The target is the molybdopterin synthase sulfur carrier subunit from Panagrolaimidae.

Target sequence: MTFEVHILLFGSARELAGNDRIKINVKPQTTTAEIVHEISEKYPILKEIAPHCVLAVGERYRHHHERLFLESSTEIALIPPISGG

Starting antibody Fv, with heavy chain (HC) and light chain (LC) each numbered sequentially: VH: QVQLQESGAELVRPGASVKLSCKASGYTFTSSYANWVKQRPGQGLEWIGNINEYYDETNYNQKFKDKATLTVDKSSNTAYIQLSSPTSEDSAVYYCTRLYKSEEYWGQGTTLTVSA VL: DIQLTQSPALMSASPGEKVTMTCSASSSIDAVYWYQQKPRSSPKPWIYLSSKLASGVPARFSGSGSGTSYSLTISSMEAEDAATYYCQQRKSAPYTFGGGTKLELK

This is the structural model for those sequences.
């Protein structure tokens, strides 16, 4: 089964997407890589930046390919790298 | 070149529903959001809401939830705002805006006048 | 909703003067967006992501700030800079605007 979650967007990701958040469908058990893939598929404008962003899930920064257990209330943020640095 | 062309000025009587349009050209993606902004004479700017042009997802300023209805026609790349039961409080310039590849574009504005 | 308060509401400056205006948020935000508006014209994107200049904006403009306090600065006033300036937040809907700062040429 899948359910809808919001991905909070900041900085350059927000500027590219044109909104402070987007919606994707996820499985309750998934990985950070799968979430990045779903973002890139549903919002192609984010494809180039999304792999370089850090995902924050439940207020914790997550590693690439980390296993995740999601609920519909789980907060997910896509945090782009700081430019100039 | 991205251009946003809004519909012409409108003069309506109170209560007569009105629908304003904003056509985008030079724009090849349909997954972005079209925003609507209100400006009354001598007053500041109010964000009304936005709509995703591909997924029809809407986000409304709660102040306008019962006043404005946002829609989109994907085939003509045109966004619409419909104002229900207009009053003199709805007399304003209405702007459409879009972000495309991190650039912000504004239409020229549509003046709506509601008179008895 | 996040409220933005701009200060001052009205100010004037002579050519060559440094101008600073502020935008304060009722709760912490990540960035502000500035617009310049002249009479009978649509607002023009001016500064985005707090500090980045929109296309065509003169280098005498700069933006700064963090948290709840943001500012727009003109290093040396020019006559064409007379306008009303608005700030906006986009952290969460509704994407509210400040009430504006009207900058007049003295």
């Amino acid at each position: 089964m899948t359910f809808e979650v919001h991905i909070l967007l900041f900085g350059s990701a927000r500027e590219l997407a044109g909104n402070d958040r987007i919606k994707i469908n996820v499985k309750p058990q998934t990985t950070t890589a799968e979430i990045v893939h779903e973002i890139s598929e549903k919002y192609p404008i984010l494809k180039e930046i999304a792999p370089h962003c850090v995902l924050a899930v439940g207020e914790r920064y997550r590693h690439h390919h980390e296993r995740l257990f999601l609920e519909s209330s789980t907060e997910i943020a896509l945090i782009p790298p700081i430019s100039g640095g | 070149q991205v251009q946003l062309q809004e519909s012409g000025a409108e003069l309506v009587r109170p209560g007569a529903s009105v629908k304003l349009s904003c056509k985008a050209s030079g724009y090849t993606f349909t997954s972005s959001y079209a925003n609507w902004v209100k400006q009354r004479p001598g007053q500041g700017l109010e964000w009304i809401g936005n709509i995703n042009e591909y997924y029809d997802e809407t986000n409304y300023n709660q102040k306008f939830k019962d006043k404005a209805t946002l829609t989109v026609d994907k085939s003509s790349n045109t966004a619409y705002i419909q104002l229900s039961s207009p009053t003199s409080e709805d007399s304003a310039v209405y702007y459409c805006t879009r972000l495309y590849k991190s650039e912000e574009y504004w239409g020229q504005g549509t003046t709506l006048t509601v008179s008895a | 909703d996040i409220q933005l308060t701009q200060s001052p509401a009205l100010m004037s400056a002579s050519p060559g003067e440094k101008v600073t205006m502020t935008c304060s948020a009722s709760s912490s935000i990540d960035a502000v967006y500035w617009y310049q508006q002249k009479p009978r014209s649509s607002p023009k994107p001016w500064i985005y992501l707090s500090s980045k200049l929109a296309s065509g904006v003169p280098a005498r403009f700069s933006g700064s700030g963090s948290g709840t306090s943001y500012s727009l600065t003109i290093s040396s006033m020019e006559a064409e800079d007379a306008a009303t300036y608005y700030c906006q937040q986009r952290k969460s809907a509704p994407y509210t605007f400040g009430g504006g700062t009207k900058l007049e040429l003295k």

All structures and binding effects described here, however plausible, are computed predictions and not measurements.

The first design combines HC S32A, HC L99F and LC D30Y. In the starting antibody, HC S32 grazes target A17, HC L99 lies against G18, and LC D30 forms a salt bridge with R14. The model says these replacements greatly weaken the interface. It finds no reliable binding position, and the lost charge pair is only one possible cause. The starting antibody remains the incumbent, the best design so far.

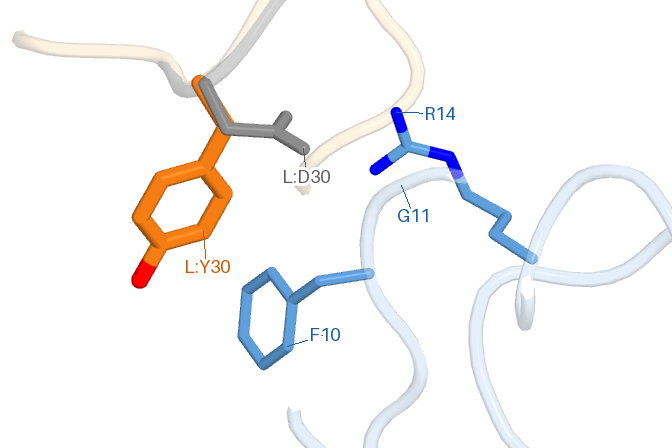
LC D30Y, overlaid on the incumbent's pose near target F10, G11 and R14, with the old side chain gray, the new one orange and the target blue. Here and below, any dashes link polar atoms that lie close in one sampled model; some don't hold up in repeat predictions, and the text doesn't count them.

HC S102A alters a CDR-H3 serine that brushes target E15 and L16. When binding is examined, the prediction is parity with the incumbent. The alanine packs against E15, and LC D30 gains contact with F10. The serine hydroxyl seems dispensable, but the replacement is not kept.

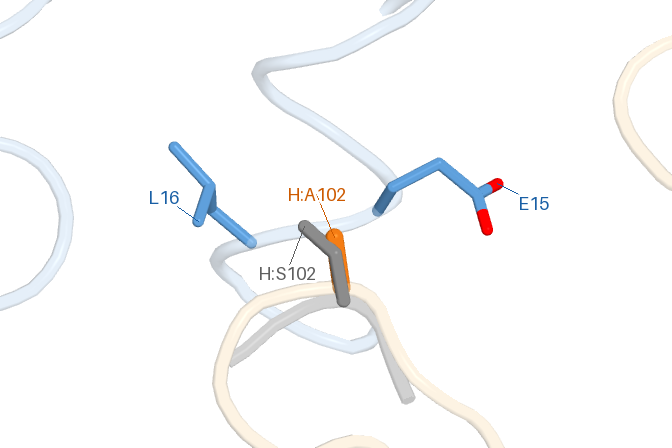
HC S102A beside target E15 and L16.

Next come HC N52Q, HC L99Y and LC Y95S. HC N52 lightly touches target Y43, HC L99 rests on G18, and LC Y95, in CDR-L3, hydrogen-bonds to N19 and D20 while packing on D20. Were the binder to take on all three, the expected result would be a large loss of binding. No convincing complex emerges. Serine may be too short to replace tyrosine's bonds, or a ring may crowd G18, but neither change is tested alone.

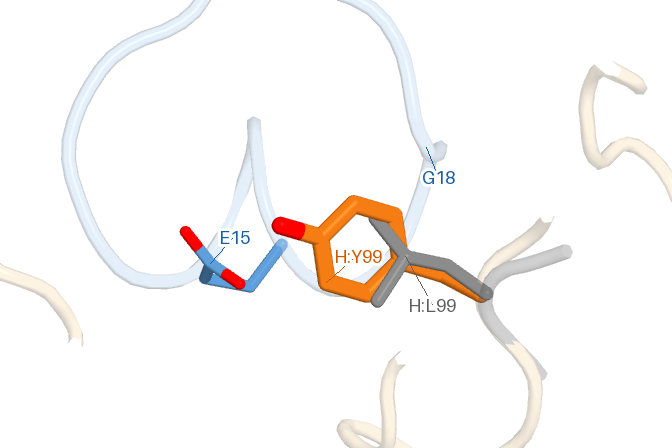
HC L99Y beside target E15 and G18.

Another design carries HC N50Q, HC Y55R and LC A93P. In CDR-H2, N50 hydrogen-bonds to target N19, while Y55 packs against K42 and Y43 and bonds to the K42 backbone. LC A93 skims D20. The binder bearing these replacements is predicted to fall far short of the incumbent, and its placement is uncertain. Arginine near target lysines could be repelled, although the longer amide or the proline could also be responsible.

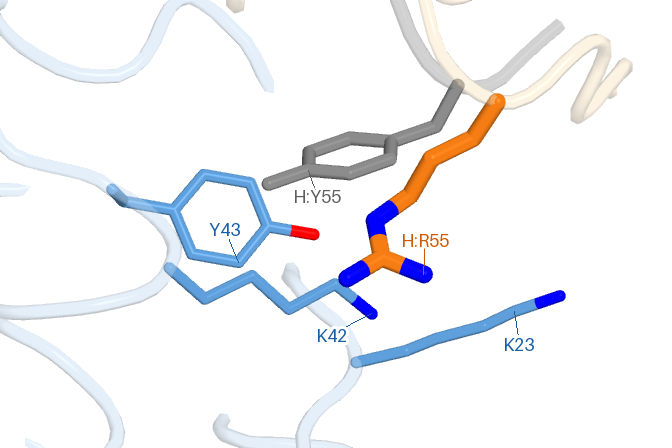
HC Y55R, overlaid on the incumbent's pose near target K23, K42 and Y43.

LC D30G removes the CDR-L1 side chain that pairs with target R14. The model says this severely weakens the interface, and it cannot settle on a pose. Glycine gives up the negative charge and may also loosen the loop, so either effect could matter.

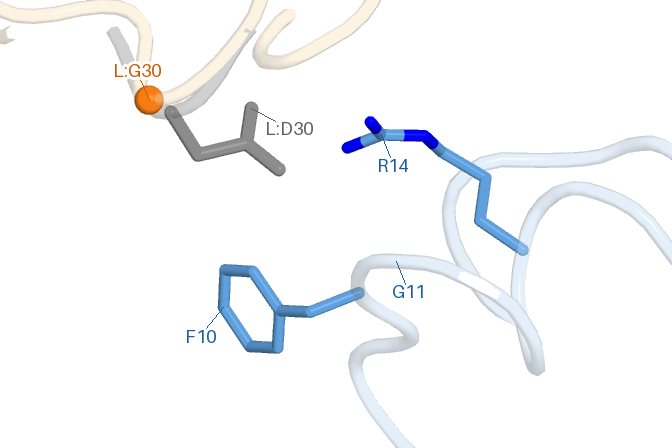
LC D30G, overlaid on the incumbent's pose near target F10, G11 and R14.

HC Y33E replaces a CDR-H1 tyrosine that lies against target N19. Predicted binding shows a large loss relative to the incumbent, with no dependable docking. A carboxylate is costly to shield from water and is probably a poor substitute for a broad ring at this spot.

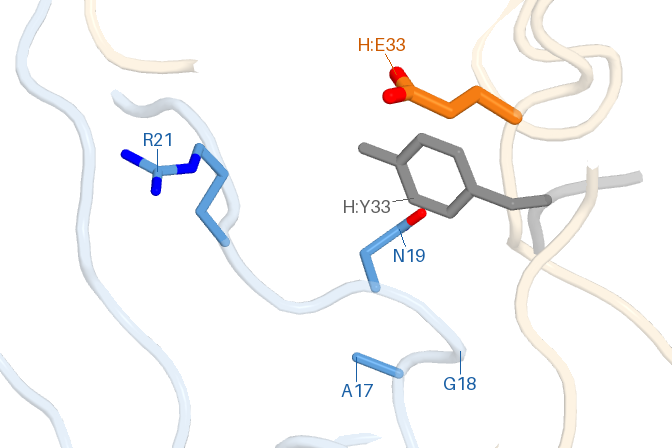
HC Y33E beside target A17, G18, N19 and R21.

LC S92Y changes a CDR-L3 serine at the fringe of target D20. Were the binder to adopt it, binding would be expected to decline. The tyrosine makes the same marginal contact, so its extra bulk adds no evident packing. The contacts do not explain the loss.

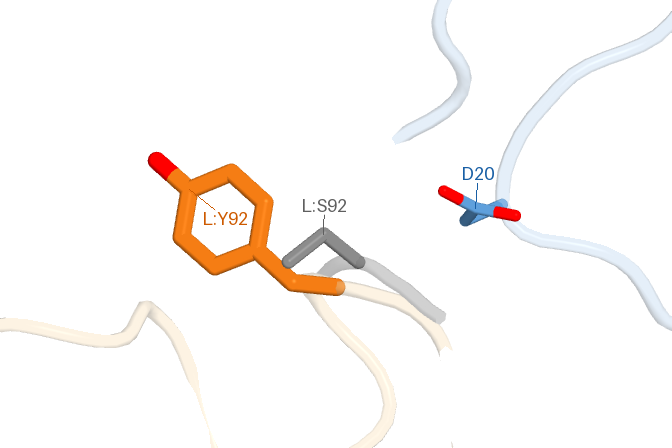
LC S92Y beside target D20.

HC Y55V replaces the ring that packs on target K42 and Y43 and hydrogen-bonds to the K42 backbone. This binder is predicted to perform much like the incumbent. Valine keeps the packing and gives up the bond, which suggests that nonpolar contact is what matters here. With no gain, the tyrosine stays.

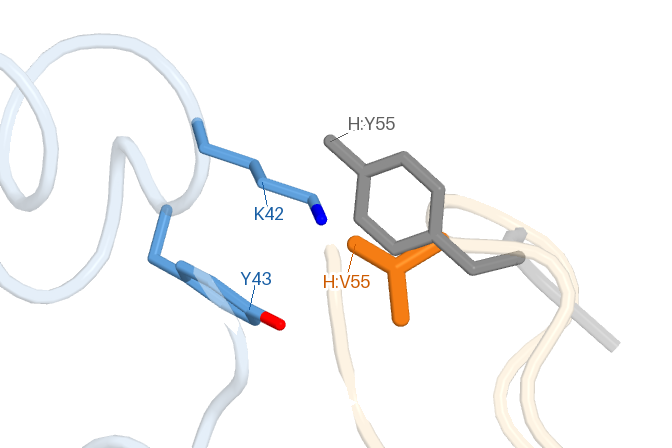
HC Y55V beside target K42 and Y43.

HC F29E, HC Y33R and LC A93S are introduced together. HC F29 has no lasting target contact, HC Y33 rests on N19, and LC A93 just reaches D20. The model says the combination weakens the interface. Arginine still packs on N19 and the other contacts are similar, so they offer no explanation. Position 29 commonly supports CDR-H1 from within, and a charge there might unsettle the loop.

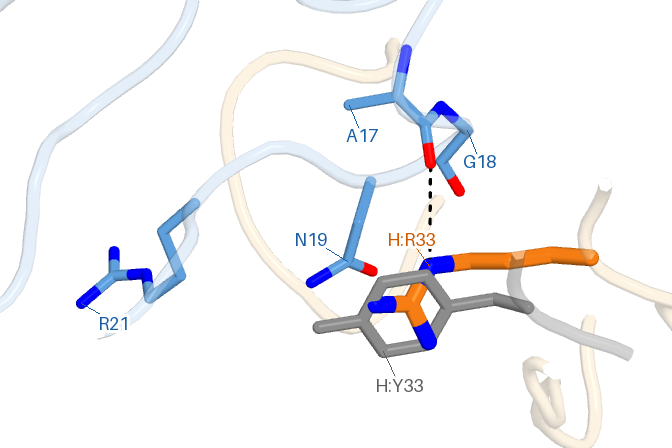
HC Y33R beside target A17, G18, N19 and R21.

LC D30N turns the acid paired with target R14 into an amide. The computed result for binding is a large loss relative to the incumbent, and no trustworthy pose is found. Asparagine preserves aspartate's size and shape but not its charge. Together with the glycine result, this points to the salt bridge as the important feature.

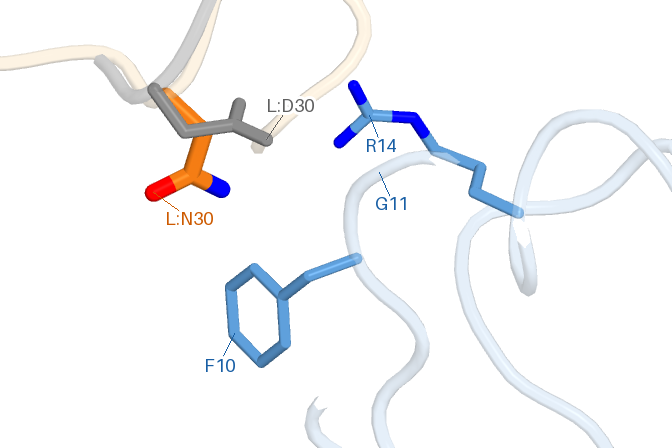
LC D30N, overlaid on the incumbent's pose near target F10, G11 and R14.

HC Y33M exchanges the ring on target N19 for a flexible, nonpolar chain. Were the binder to take it on, a loss of binding would be expected. The docking is again uncertain. Since neither glutamate nor methionine matches tyrosine, and the arginine design also falls short, the flat ring may be what suits this site.

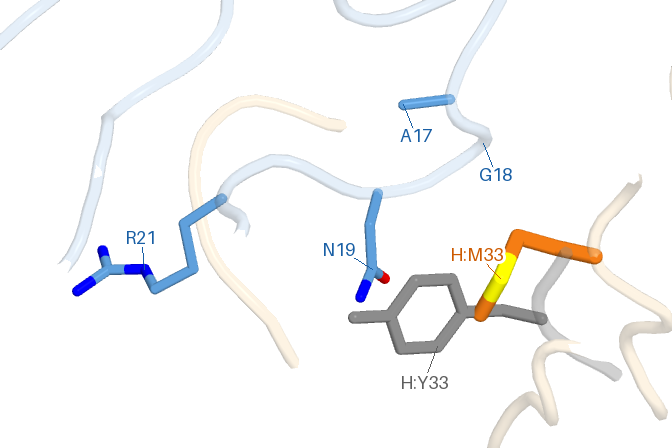
HC Y33M beside target A17, G18, N19 and R21.

The following design joins HC Y55H, HC E57L and LC K52Y. HC Y55 contacts target K42 and Y43, HC E57 packs on K23 and forms a salt bridge with it, and LC K52 makes no persistent contact. This binder is predicted to underperform the incumbent by a wide margin, without a credible pose. Leucine cannot pair with K23, a plausible cost that cannot be separated from the other changes.

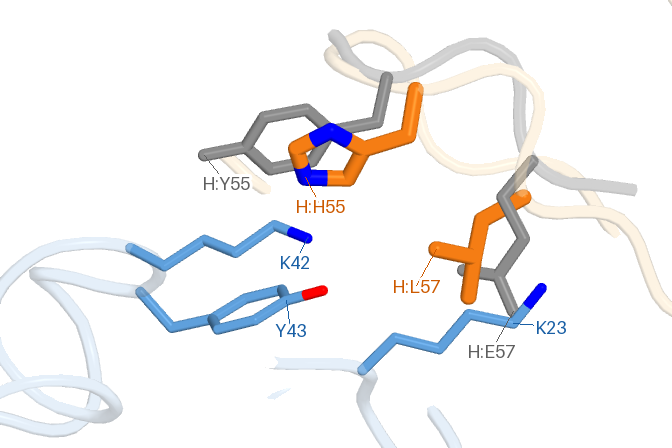
HC Y55H and HC E57L, overlaid on the incumbent's pose near target K23, K42 and Y43.

LC Y33R, LC Y48V and LC R90N all face the target helix carrying R14 and E15. LC Y33 hydrogen-bonds to both and packs on E15, while framework residue LC Y48 grazes E15. LC R90 packs on R14 and forms a salt bridge with E15. The model says the three replacements strengthen the interface, and this design becomes the incumbent. LC R33 now supplies the salt bridge to E15, LC N90 hydrogen-bonds to R14 and E15 while still packing on R14, and LC V48 remains peripheral. Moving the positive charge may preserve attraction to E15 while easing repulsion from R14, although the credit belongs to the set.

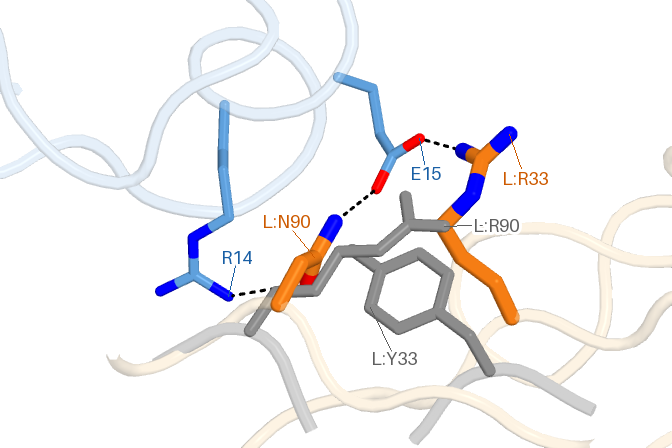
LC R90N and LC Y33R beside target R14 and E15.

On this new background, HC L99N replaces the CDR-H3 leucine that rested on target G18 at the start. Predicted binding shows a gain over the incumbent, and the replacement is carried forward. The asparagine hydrogen-bonds to the backbone of E15. HC S32 now packs on A17, HC Y33 forms a backbone-to-backbone bond with A17, and HC N35 bonds to the G18 backbone. The end of a helix exposes polar backbone groups that leucine's side chain cannot satisfy. A compact amide can, and it probably lets CDR-H1 settle closer. The earlier designs with rings here also fit a preference for something small and polar.

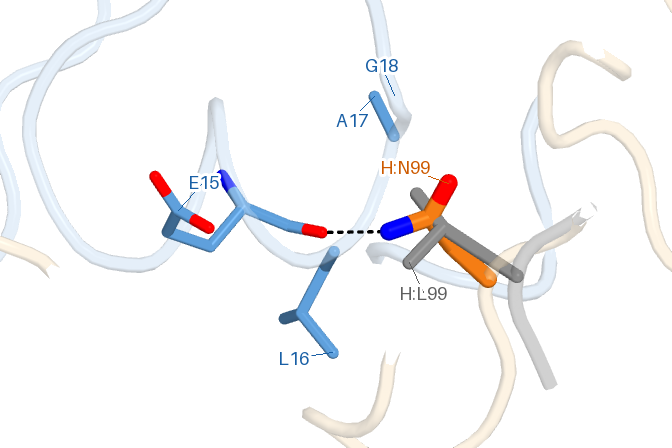
HC L99N beside target E15, L16, A17 and G18.

HC S32E, LC D30S and LC N90Y are then combined. HC S32 packs on target A17, LC D30 pairs with R14, and LC N90 bonds to R14 and E15. Were the binder to accept these changes, the predicted result would be a large loss of binding. The pose shifts: HC E32 packs on Y43, P44 and I45 and bonds to the I45 backbone, and HC S31 engages K42. LC S30 hydrogen-bonds to R14 and E15, while LC Y90 packs on E15 and G18 and bonds through its backbone to R14. However, the R14 salt bridge is gone, as are the bonds from HC Y33 and HC N35 to the A17 and G18 backbone. The new contacts apparently do not compensate.

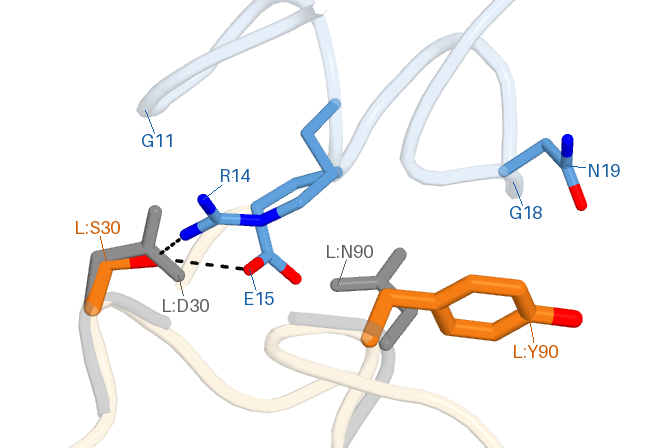
LC N90Y and LC D30S near target G11, R14, E15, G18 and N19, with the previous binder overlaid on the new pose.

HC S32D, HC Y55F and LC R33L alter, respectively, the packing on target A17, the packing and backbone bond at K42, and the salt bridge to E15. The binder bearing them is predicted to do far worse than the incumbent, and cannot be placed reliably. Valine's earlier tolerance at HC 55 makes the missing hydroxyl a less likely cause than the lost partner for E15 or the added charge beside A17.

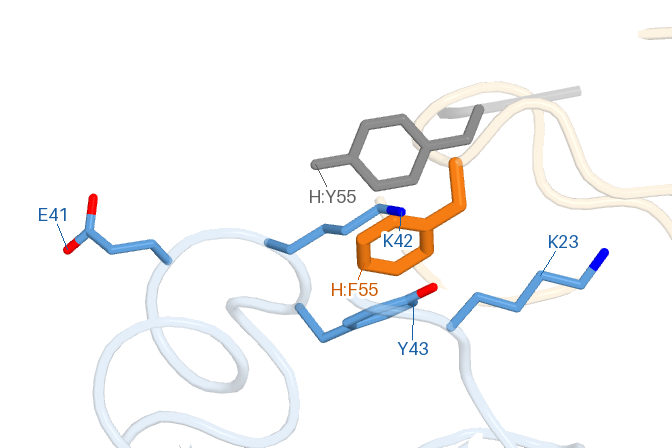
HC Y55F, overlaid on the incumbent's pose near target K23, E41, K42 and Y43.

The best design overall carries LC Y33R, LC Y48V, LC R90N and HC L99N. It is predicted to bind far better than the starting antibody, with moderate confidence in the modelled interface.

Final sequence: VH: QVQLQESGAELVRPGASVKLSCKASGYTFTSSYANWVKQRPGQGLEWIGNINEYYDETNYNQKFKDKATLTVDKSSNTAYIQLSSPTSEDSAVYYCTRNYKSEEYWGQGTTLTVSA VL: DIQLTQSPALMSASPGEKVTMTCSASSSIDAVRWYQQKPRSSPKPWIVLSSKLASGVPARFSGSGSGTSYSLTISSMEAEDAATYYCQQNKSAPYTFGGGTKLELK

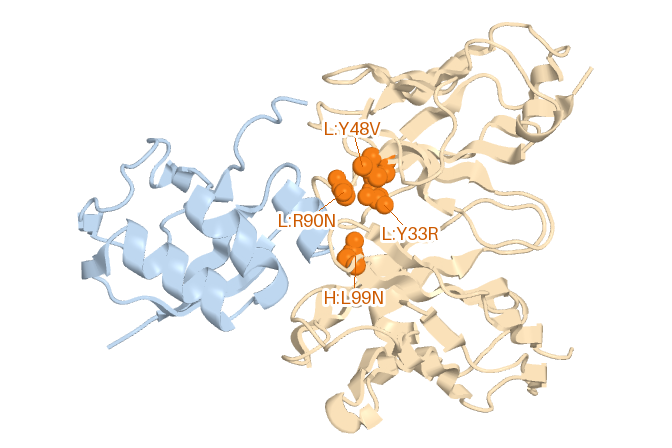
The final complex, with the target pale blue, the binder pale orange and the side chains that differ from the start as orange spheres.

The predictions favor a binder that matches the charges and exposed backbone of the target from R14 to D20. R14 calls for an acid at LC 30, and E15 is well served by arginine at LC 33 combined with a neutral amide at LC 90. The backbone from E15 to G18 suits compact hydrogen-bonding groups, especially asparagine at HC 99, supported by HC N35 and HC N50. Around N19 and D20, the favored design retains tyrosines at HC 33 and LC 95. At the edges, LC L49 packs on G11 and E15, HC E57 lies against K23, and HC 55 accepts either tyrosine or valine against K42.

The clearest things to avoid are neutralizing LC D30, replacing the HC Y33 ring with an acidic or flexible chain, and enlarging LC S92 to tyrosine. Rings at HC 99 and acids at HC 32 also look unpromising, although they appear only alongside other replacements.